Designing an antibody against an archaeal DUF4258 protein

A methionine at the very start of the chain marks this site on a DUF4258 domain-containing protein from a Micrarchaeota archaeon. The binder is an antibody Fv, with its heavy and light chains each numbered sequentially. All structures and effects here come from computer prediction, and real binding may differ.

Target sequence: MRLSKGELELVFSLHAVFRAEERGIDGRTLKAVVATGSFEKFGKNGLKIVKQTRDGRIVLVCRFLKPGLVKILTVEKAD

Starting design: VH: QVQLVQSGAEVKKPGASVKVSCKASGYLKGPYTIHWVRQAPGQGLEWIGKISTGNSKTHFNQKFEDRATLTVDRSTSTVYMELSSLRSEDTAVYYCAKVFLDILLYWGQGTTVTVSS VL: DIQMTQSPSSLSASVGDRVTITCRTSGNIYNKLAWYQQKPGKAPKLLIYNAKNLIDAVPSRFSGSGSGTDYTLTISSLQPEDFATYYCQHYYSDPYTFGGGTKVEIK

Predicted complex (target, then binder):
């Protein structure tokens, strides 16, 4: 699956999908986090997308696969 | 993770109805969408329709619109597909599937429905 | 409704062969295309979504390509476990529709 923000395309790993399901985070919420979340680079190719929601702080942990393409590796939620 | 468990095989006579259940487990939060797909023996896959569990909104393949009904029991996380006025051509395996971002990702094990005189 | 034309309907191949399966659509589906593998008695298994994105744990010998109305599934070196029926399917609009399937058999 692909989500766009500006010039970036984002795809999900199955692990990230399973983590979102476990935490009750549906696809609409994930789209909203991508659309309105804060982007925080880390390490060489790492990216976090962070959004505070009514149900907690959601963090998408990602990695650049190549310029313009980002893979979401896992989804974290903290209350 | 999400698992979909369907009700057992059914044998029906022409003109009868069948009701197949699809219970979602391992995911209990929020609304989701279940699609139904069937496969006649030796044939390909055919989309029947879908239901959103949040508002019970449905959409059907026009071919089934007059005979298919989709319902949800939110208390048991179970979706039902009912097909009426059965014909021999309705003999098939019926699958439920749950989408993630519109993609049919999780599939039930299938329910064989046999329509014979 | 968007119609899916899948070819060939069947093929015979040997282990190690390169296999190409095509899927043409009656209208632009904007890469909203999935490929499934199905073995007898089992539910379909998702291999590829968005035309080219492999599901985790799907072997890299599988690849998807194409855009617009023309899409291709390629198996670069066929393995014994790949003998199955393959389906394309669009999820661009309702109704979802499937290709007619391609049965890949051992030669």
């Amino acid at each position: 699956m692909r989500l766009s923000k500006g010039e970036l395309e984002l795809v999900f790993s199955l692990h990230a999908v399973f983590r979102a399901e476990e935490r009750g985070i549906d696809g609409r919420t994930l789209k909203a986090v991508v659309a309105t979340g804060s982007f925080e680079k880390f390490g060489k190719n790492g990216l976090k997308i962070v959004k505070q929601t009514r149900d907690g702080r959601i963090v998408l942990v990602c990695r650049f696969l190549k310029p313009g393409l980002v893979k979401i590796l896992t989804v974290e939620k903290a209350d | 993770q999400v698992q979909l468990v369907q009700s057992g095989a059914e044998v029906k006579k022409p003109g009868a109805s069948v009701k197949v259940s699809c219970k979602a487990s391992g995911y209990l939060k929020g609304p989701y969408t279940i699609h139904w797909v069937r496969q006649a023996p030796g044939q390909g896959l055919e989309w029947i329709g879908k239901i959103s569990t949040g508002n019970s909104k449905t959409h059907f393949n026009q071919k089934f619109e007059d005979r298919a009904t989709l319902t949800v029991d939110r208390s048991t996380s179970t979706v039902y597909m009912e097909l009426s006025s059965l014909r021999s051509e309705d003999t098939a395996v019926y699958y439920c599937a749950k989408v993630f971002l519109d993609i049919l990702l999780y599939w039930g094990q299938g329910t064989t429905v046999t329509v014979s005189s | 409704d968007i119609q899916m034309t899948q070819s060939p309907s069947s093929l015979s191949a040997s282990v190690g062969d390169r296999v190409t399966i095509t899927c043409r659509t009656s209208g632009n589906i904007y890469n909203k295309l999935a490929w499934y593998q199905q073995k007898p008695g089992k539910a379909p298994k998702l291999l590829i979504y968005n035309a080219k994105n492999l599901i985790d744990a799907v072997p890299s010998r599988f690849s998807g390509s194409g855009s617009g109305t023309d899409y291709t599934l390629t198996i670069s070196s066929l393995q014994p476990e790949d003998f199955a029926t393959y389906y394309c399917q669009h999820y661009y609009s309702d109704p979802y529709t499937f290709g007619g399937g391609t049965k890949v058999e051992i030669k």

Initially, heavy CDR-H3 lies against target M1, L14, V17 and E21, while light CDR-L2 meets target R2, L14 and K71. Each mutant carries one replacement and is compared with the parent, the best design so far.

Problem: What does light N53H do in CDR-L2?

Solution: Computed binding goes up. The asparagine hydrogen-bonds to target R2, whereas histidine bonds to target E9 and rests against E9 and V11. A ring that is both polar and flat probably suits these strand residues, although nearby contacts also shift. This mutant becomes the parent.

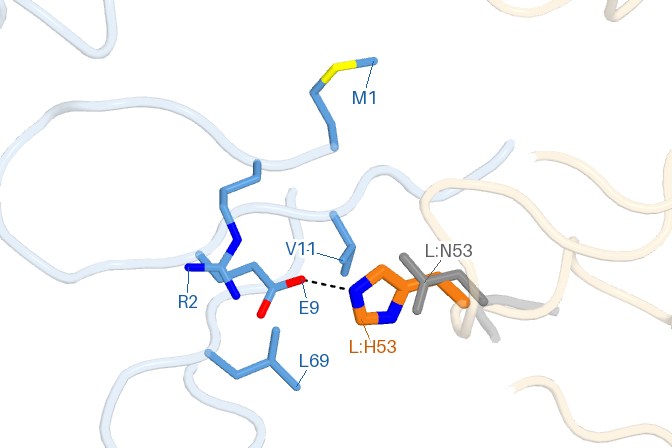
Light N53H near target R2, E9 and V11, with the old side chain gray, the new one orange and the target's residues blue. Throughout, dashed lines are the polar contacts of just the one model drawn; the text goes by what most predictions agree on, which may be fewer bonds.

Problem: How does heavy K29L, in CDR-H1, fare?

Solution: It is predicted to weaken binding. Lysine lies against target R23 and G24, but leucine finds no lasting partner. A shorter, greasy side chain may be ill suited to this polar patch. Lysine stays.

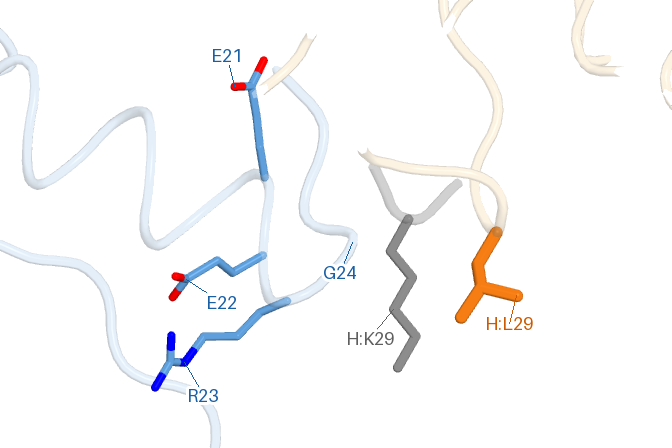
Heavy K29L beside target R23 and G24.

Problem: What follows from light Y49W, in the framework?

Solution: Predicted affinity decreases sharply. Tyrosine hydrogen-bonds to the backbone of target F12, while tryptophan, lacking the hydroxyl, just leans on target M1. Heavy Y106 and light H53 also lose their bonds to target E21 and E9, suggesting that the larger ring unsettles the fit.

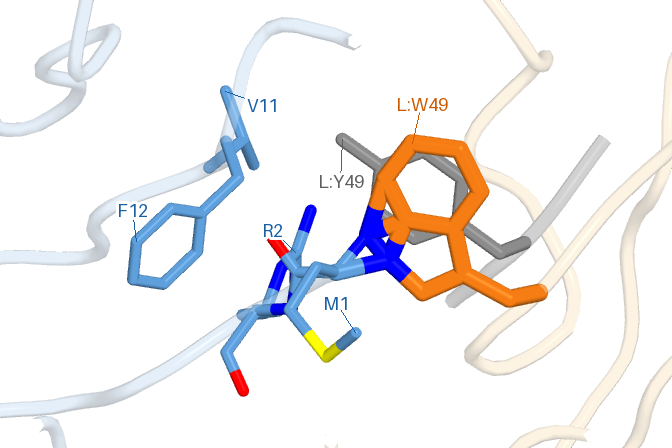
Light Y49W with target M1 and F12.

Problem: What happens with light K32Y in CDR-L1?

Solution: This mutant is expected to be a stronger binder. Lysine has no stable contact, but tyrosine settles against target M1 and R2. Heavy L101 and D102 gain hydrogen bonds to the M1 backbone, and L101 reaches target L3. The ring plausibly helps seat the target's N-terminus, and the replacement is carried forward.

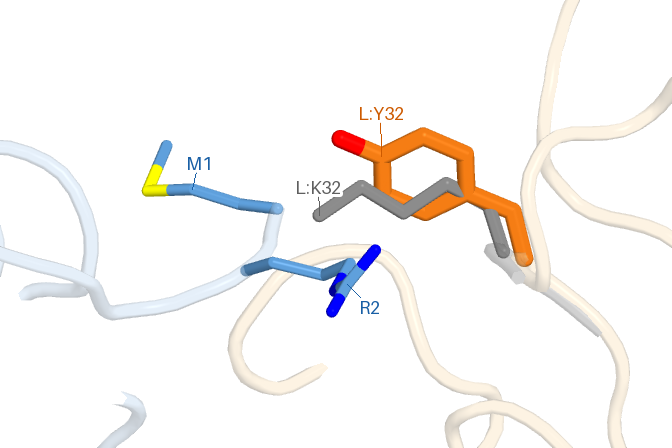
Light K32Y next to target M1 and R2.

Problem: Does heavy S52N, in CDR-H2, make a difference?

Solution: Computed binding goes down steeply. Neither residue touches the target consistently, so the cause is unclear. Heavy F100 loses target F12, and heavy L101 loses target L3 and its backbone bond to M1, which hints at an indirect disturbance of CDR-H3.

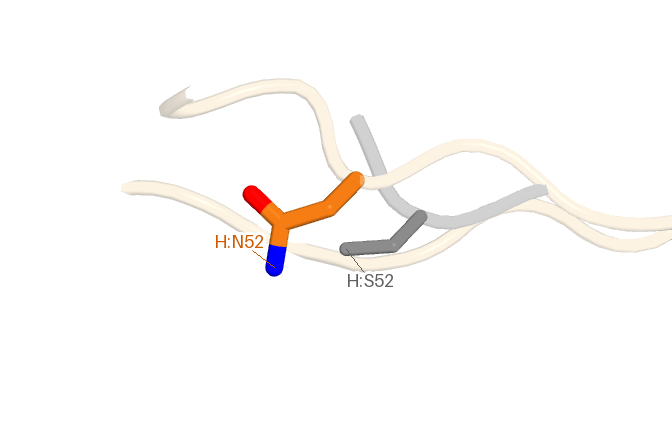
Heavy S52N, with no target residue near enough to draw.

Problem: What is the effect of heavy Y27F in CDR-H1?

Solution: Predicted affinity is about level. Both rings rest on target E22, so the hydroxyl seems dispensable. Heavy F100 and Y106 lose a contact and a hydrogen bond, respectively, with target E21, at no evident cost. The parent is retained.

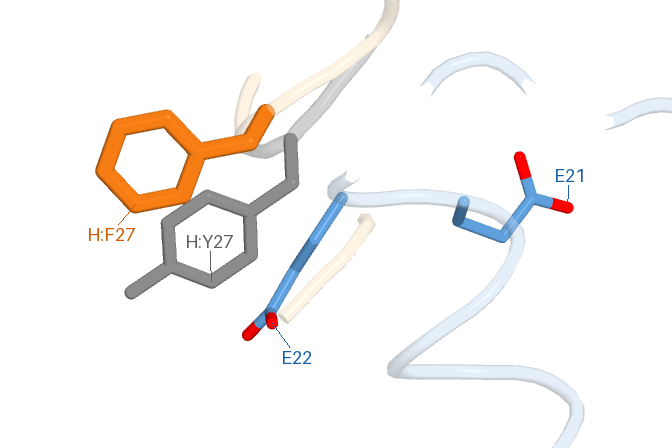
Heavy Y27F alongside target E21 and E22.

Problem: How does light N50S, in CDR-L2, compare with the parent?

Solution: It is expected to be a weaker binder. Asparagine lies against target R2, while serine touches target M1 and bonds to its backbone. Heavy D102 gains a salt bridge to target K31, but heavy L101 and I103 lose target L3 and F12, and the light Y30 backbone releases R2. The losses apparently outweigh the new polar contacts.

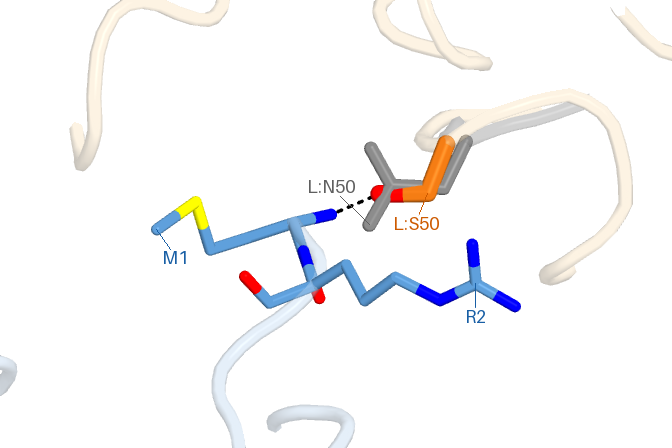
Light N50S near target M1 and R2.

Problem: What comes of light Y91E in CDR-L3?

Solution: Computed binding hardly moves. Tyrosine only grazes target M1, and glutamate makes no persistent contact. Hydrogen bonds from heavy D102 to the M1 backbone and from the light Y30 backbone to target R2 disappear, while heavy K29 picks up target G24. Tyrosine remains.

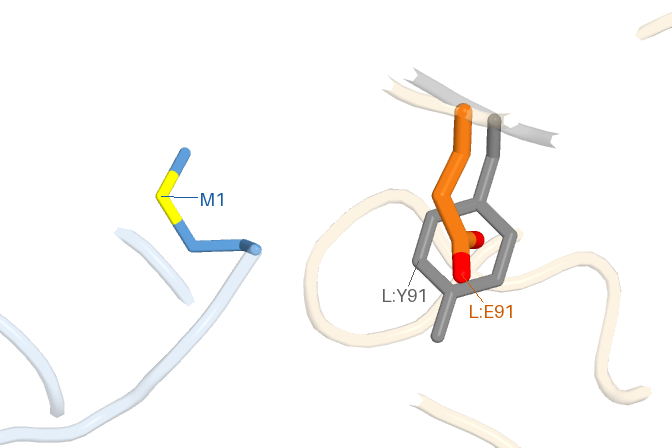
Light Y91E with target M1.

Problem: What does light N50W do in CDR-L2?

Solution: Predicted affinity decreases. Tryptophan keeps the contact with target R2 and adds a hydrogen bond to target E9, yet the light Y30 backbone loses R2. Light Y91E loses that bond harmlessly, so it is an incomplete explanation. With serine also unfavorable, asparagine may simply be the right size.

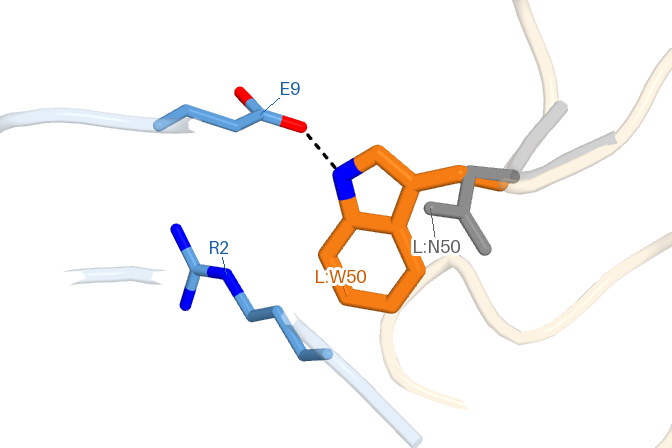
Light N50W beside target R2 and E9.

Problem: How does the design respond to light D56K in CDR-L2?

Solution: The replacement is predicted to weaken binding greatly. Aspartate touches target S13 and L14, hydrogen-bonds to the L14 backbone and forms a salt bridge with target K71. Lysine would bring like charges together, a likely penalty, but the mutant cannot be placed reliably enough to read its contacts.

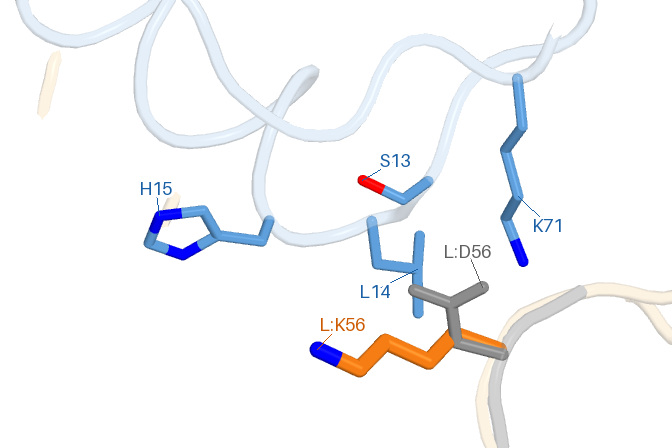
Light D56K laid onto the parent's pose, with target S13, L14, H15 and K71.

Problem: What about light Y91A in CDR-L3?

Solution: Computed binding goes down. Alanine gives up the faint touch on target M1, and light N50 loses target R2. Since glutamate is tolerated, a side chain of some length may support neighboring residues here.

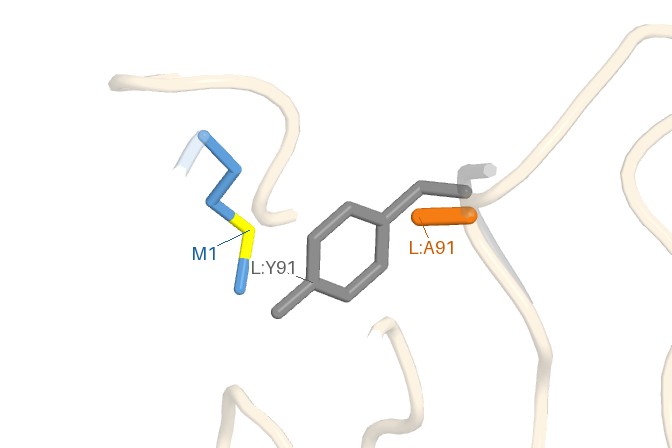
Light Y91A near target M1.

Problem: What is the result of light D56S in CDR-L2?

Solution: This mutant is expected to be a much weaker binder, and its position on the target is uncertain. Serine is uncharged, so repulsion alone cannot account for both results at this position. The likelier common cause is loss of the carboxylate that pairs with target K71 and bonds to the L14 backbone.

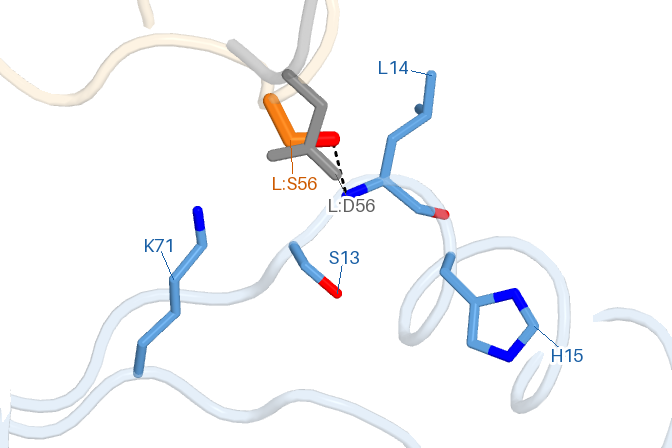
Light D56S laid out with target S13, L14, H15 and K71.

Problem: How does heavy L105P fare in CDR-H3?

Solution: Predicted affinity decreases dramatically. Leucine makes a hydrophobic contact with target L14, whereas the proline mutant yields no dependable binding arrangement. Proline shortens the side chain and restricts the backbone, and either could be responsible.

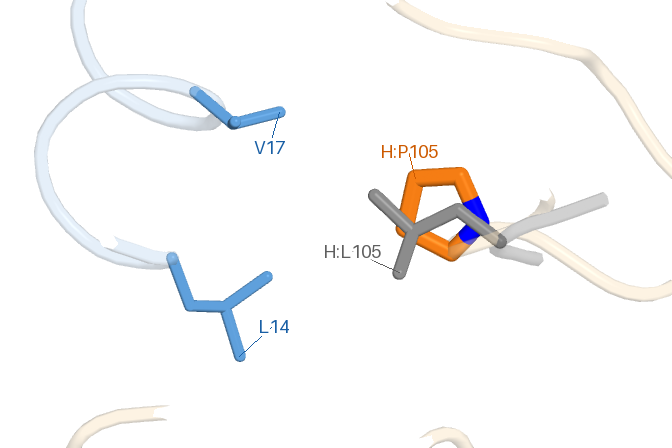
Heavy L105P by target L14 and V17.

Problem: What happens with light Y30K in CDR-L1?

Solution: It is predicted to strengthen binding. Both residues bond to target R2 through their own backbone, so local contacts do not explain the gain. Elsewhere, heavy L28 meets target E21, heavy K29 forms a backbone-to-backbone bond with it, and light H53 reaches target L69. The benefit may be indirect. This mutant is the new parent.

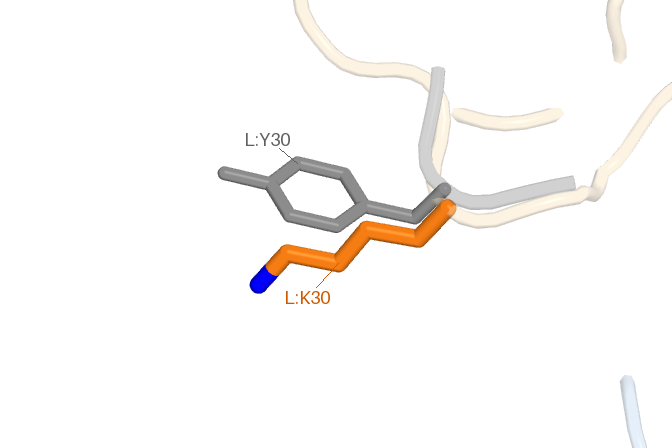
Light Y30K, with no target residue within drawing range.

Problem: What follows from light Y32W in CDR-L1?

Solution: Computed binding goes down by a wide margin. Tyrosine covers target M1 and R2, but tryptophan keeps only R2, and heavy L28 and F100 lose target E21. Neither lysine nor tryptophan holds M1, suggesting that the fit depends on tyrosine's particular shape.

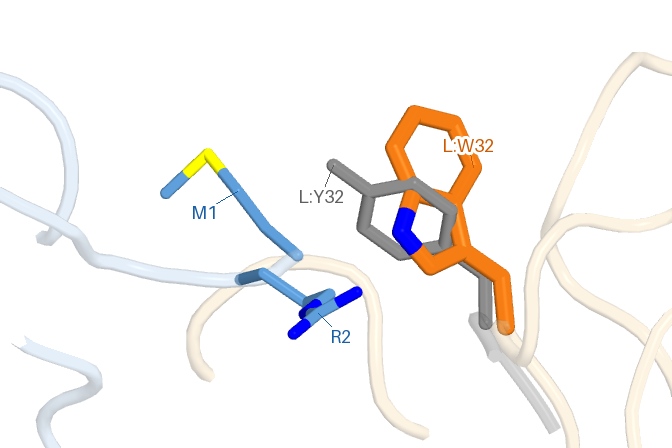
Light Y32W against target M1 and R2.

Problem: What does heavy L101F do in CDR-H3?

Solution: It is expected to be a far weaker binder. Leucine nestles among target M1, L3, F12 and G27, with a backbone-to-backbone bond to M1. Phenylalanine trades L3 for L30 and loses that bond. Heavy D102 also loses its bond to M1, and heavy L28 and K29 their links to target E21. The ring is probably too bulky to seat the same way.

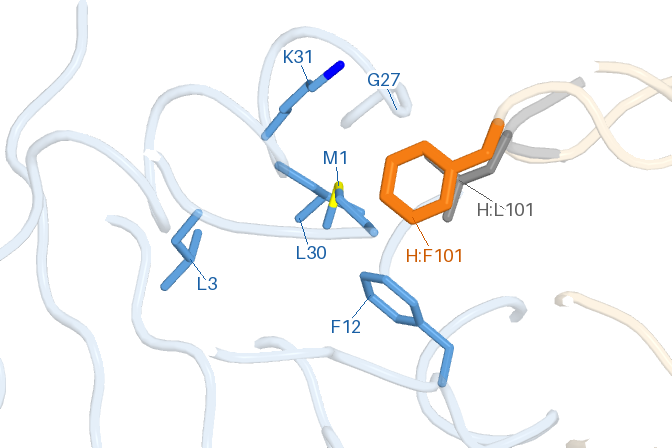
Heavy L101F among target M1, L3, F12, G27 and L30.

The best design overall carries light Y30K/K32Y/N53H. It is predicted to bind far more strongly than the starting design, with moderate confidence in the modelled interface.

Final design: VH: QVQLVQSGAEVKKPGASVKVSCKASGYLKGPYTIHWVRQAPGQGLEWIGKISTGNSKTHFNQKFEDRATLTVDRSTSTVYMELSSLRSEDTAVYYCAKVFLDILLYWGQGTTVTVSS VL: DIQMTQSPSSLSASVGDRVTITCRTSGNIKNYLAWYQQKPGKAPKLLIYNAKHLIDAVPSRFSGSGSGTDYTLTISSLQPEDFATYYCQHYYSDPYTFGGGTKVEIK

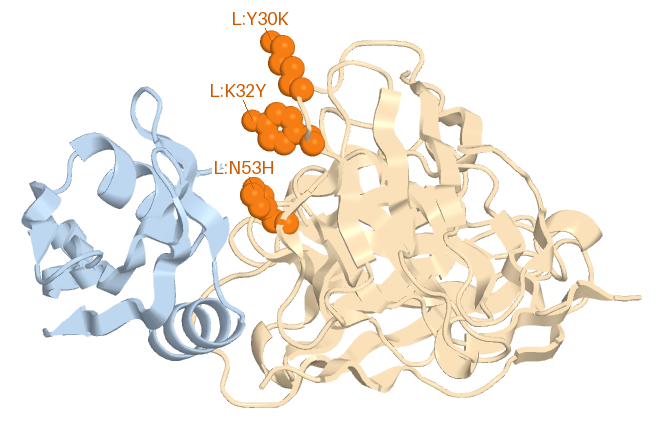
The final complex, with the target pale blue, the binder pale orange and side chains that differ from the start as orange spheres.

The predictions favor a binder that fits closely around the target's N-terminus, with tyrosine at light 32 over M1 and R2, asparagine at light 50 beside R2, and leucine at heavy 101 among M1, L3 and F12. Along the target's strands and adjoining residues, they favor histidine at light 53 for E9 and V11, tyrosine at light 49 for the F12 backbone, aspartate at light 56 for K71, and leucine at heavy 105 for L14. Heavy K98, F100 and Y106 also contact target E21, though they are untested. Lysine is preferred at heavy 29 and light 30, while heavy 27 accepts either tyrosine or phenylalanine.

The changes they disfavor are tryptophan at light 32, 49 or 50, phenylalanine at heavy 101, proline at heavy 105 and loss of the acid at light 56. Shrinking light 50 or 91 also lowers predicted affinity, and heavy S52 is best kept despite making no lasting contact with the target.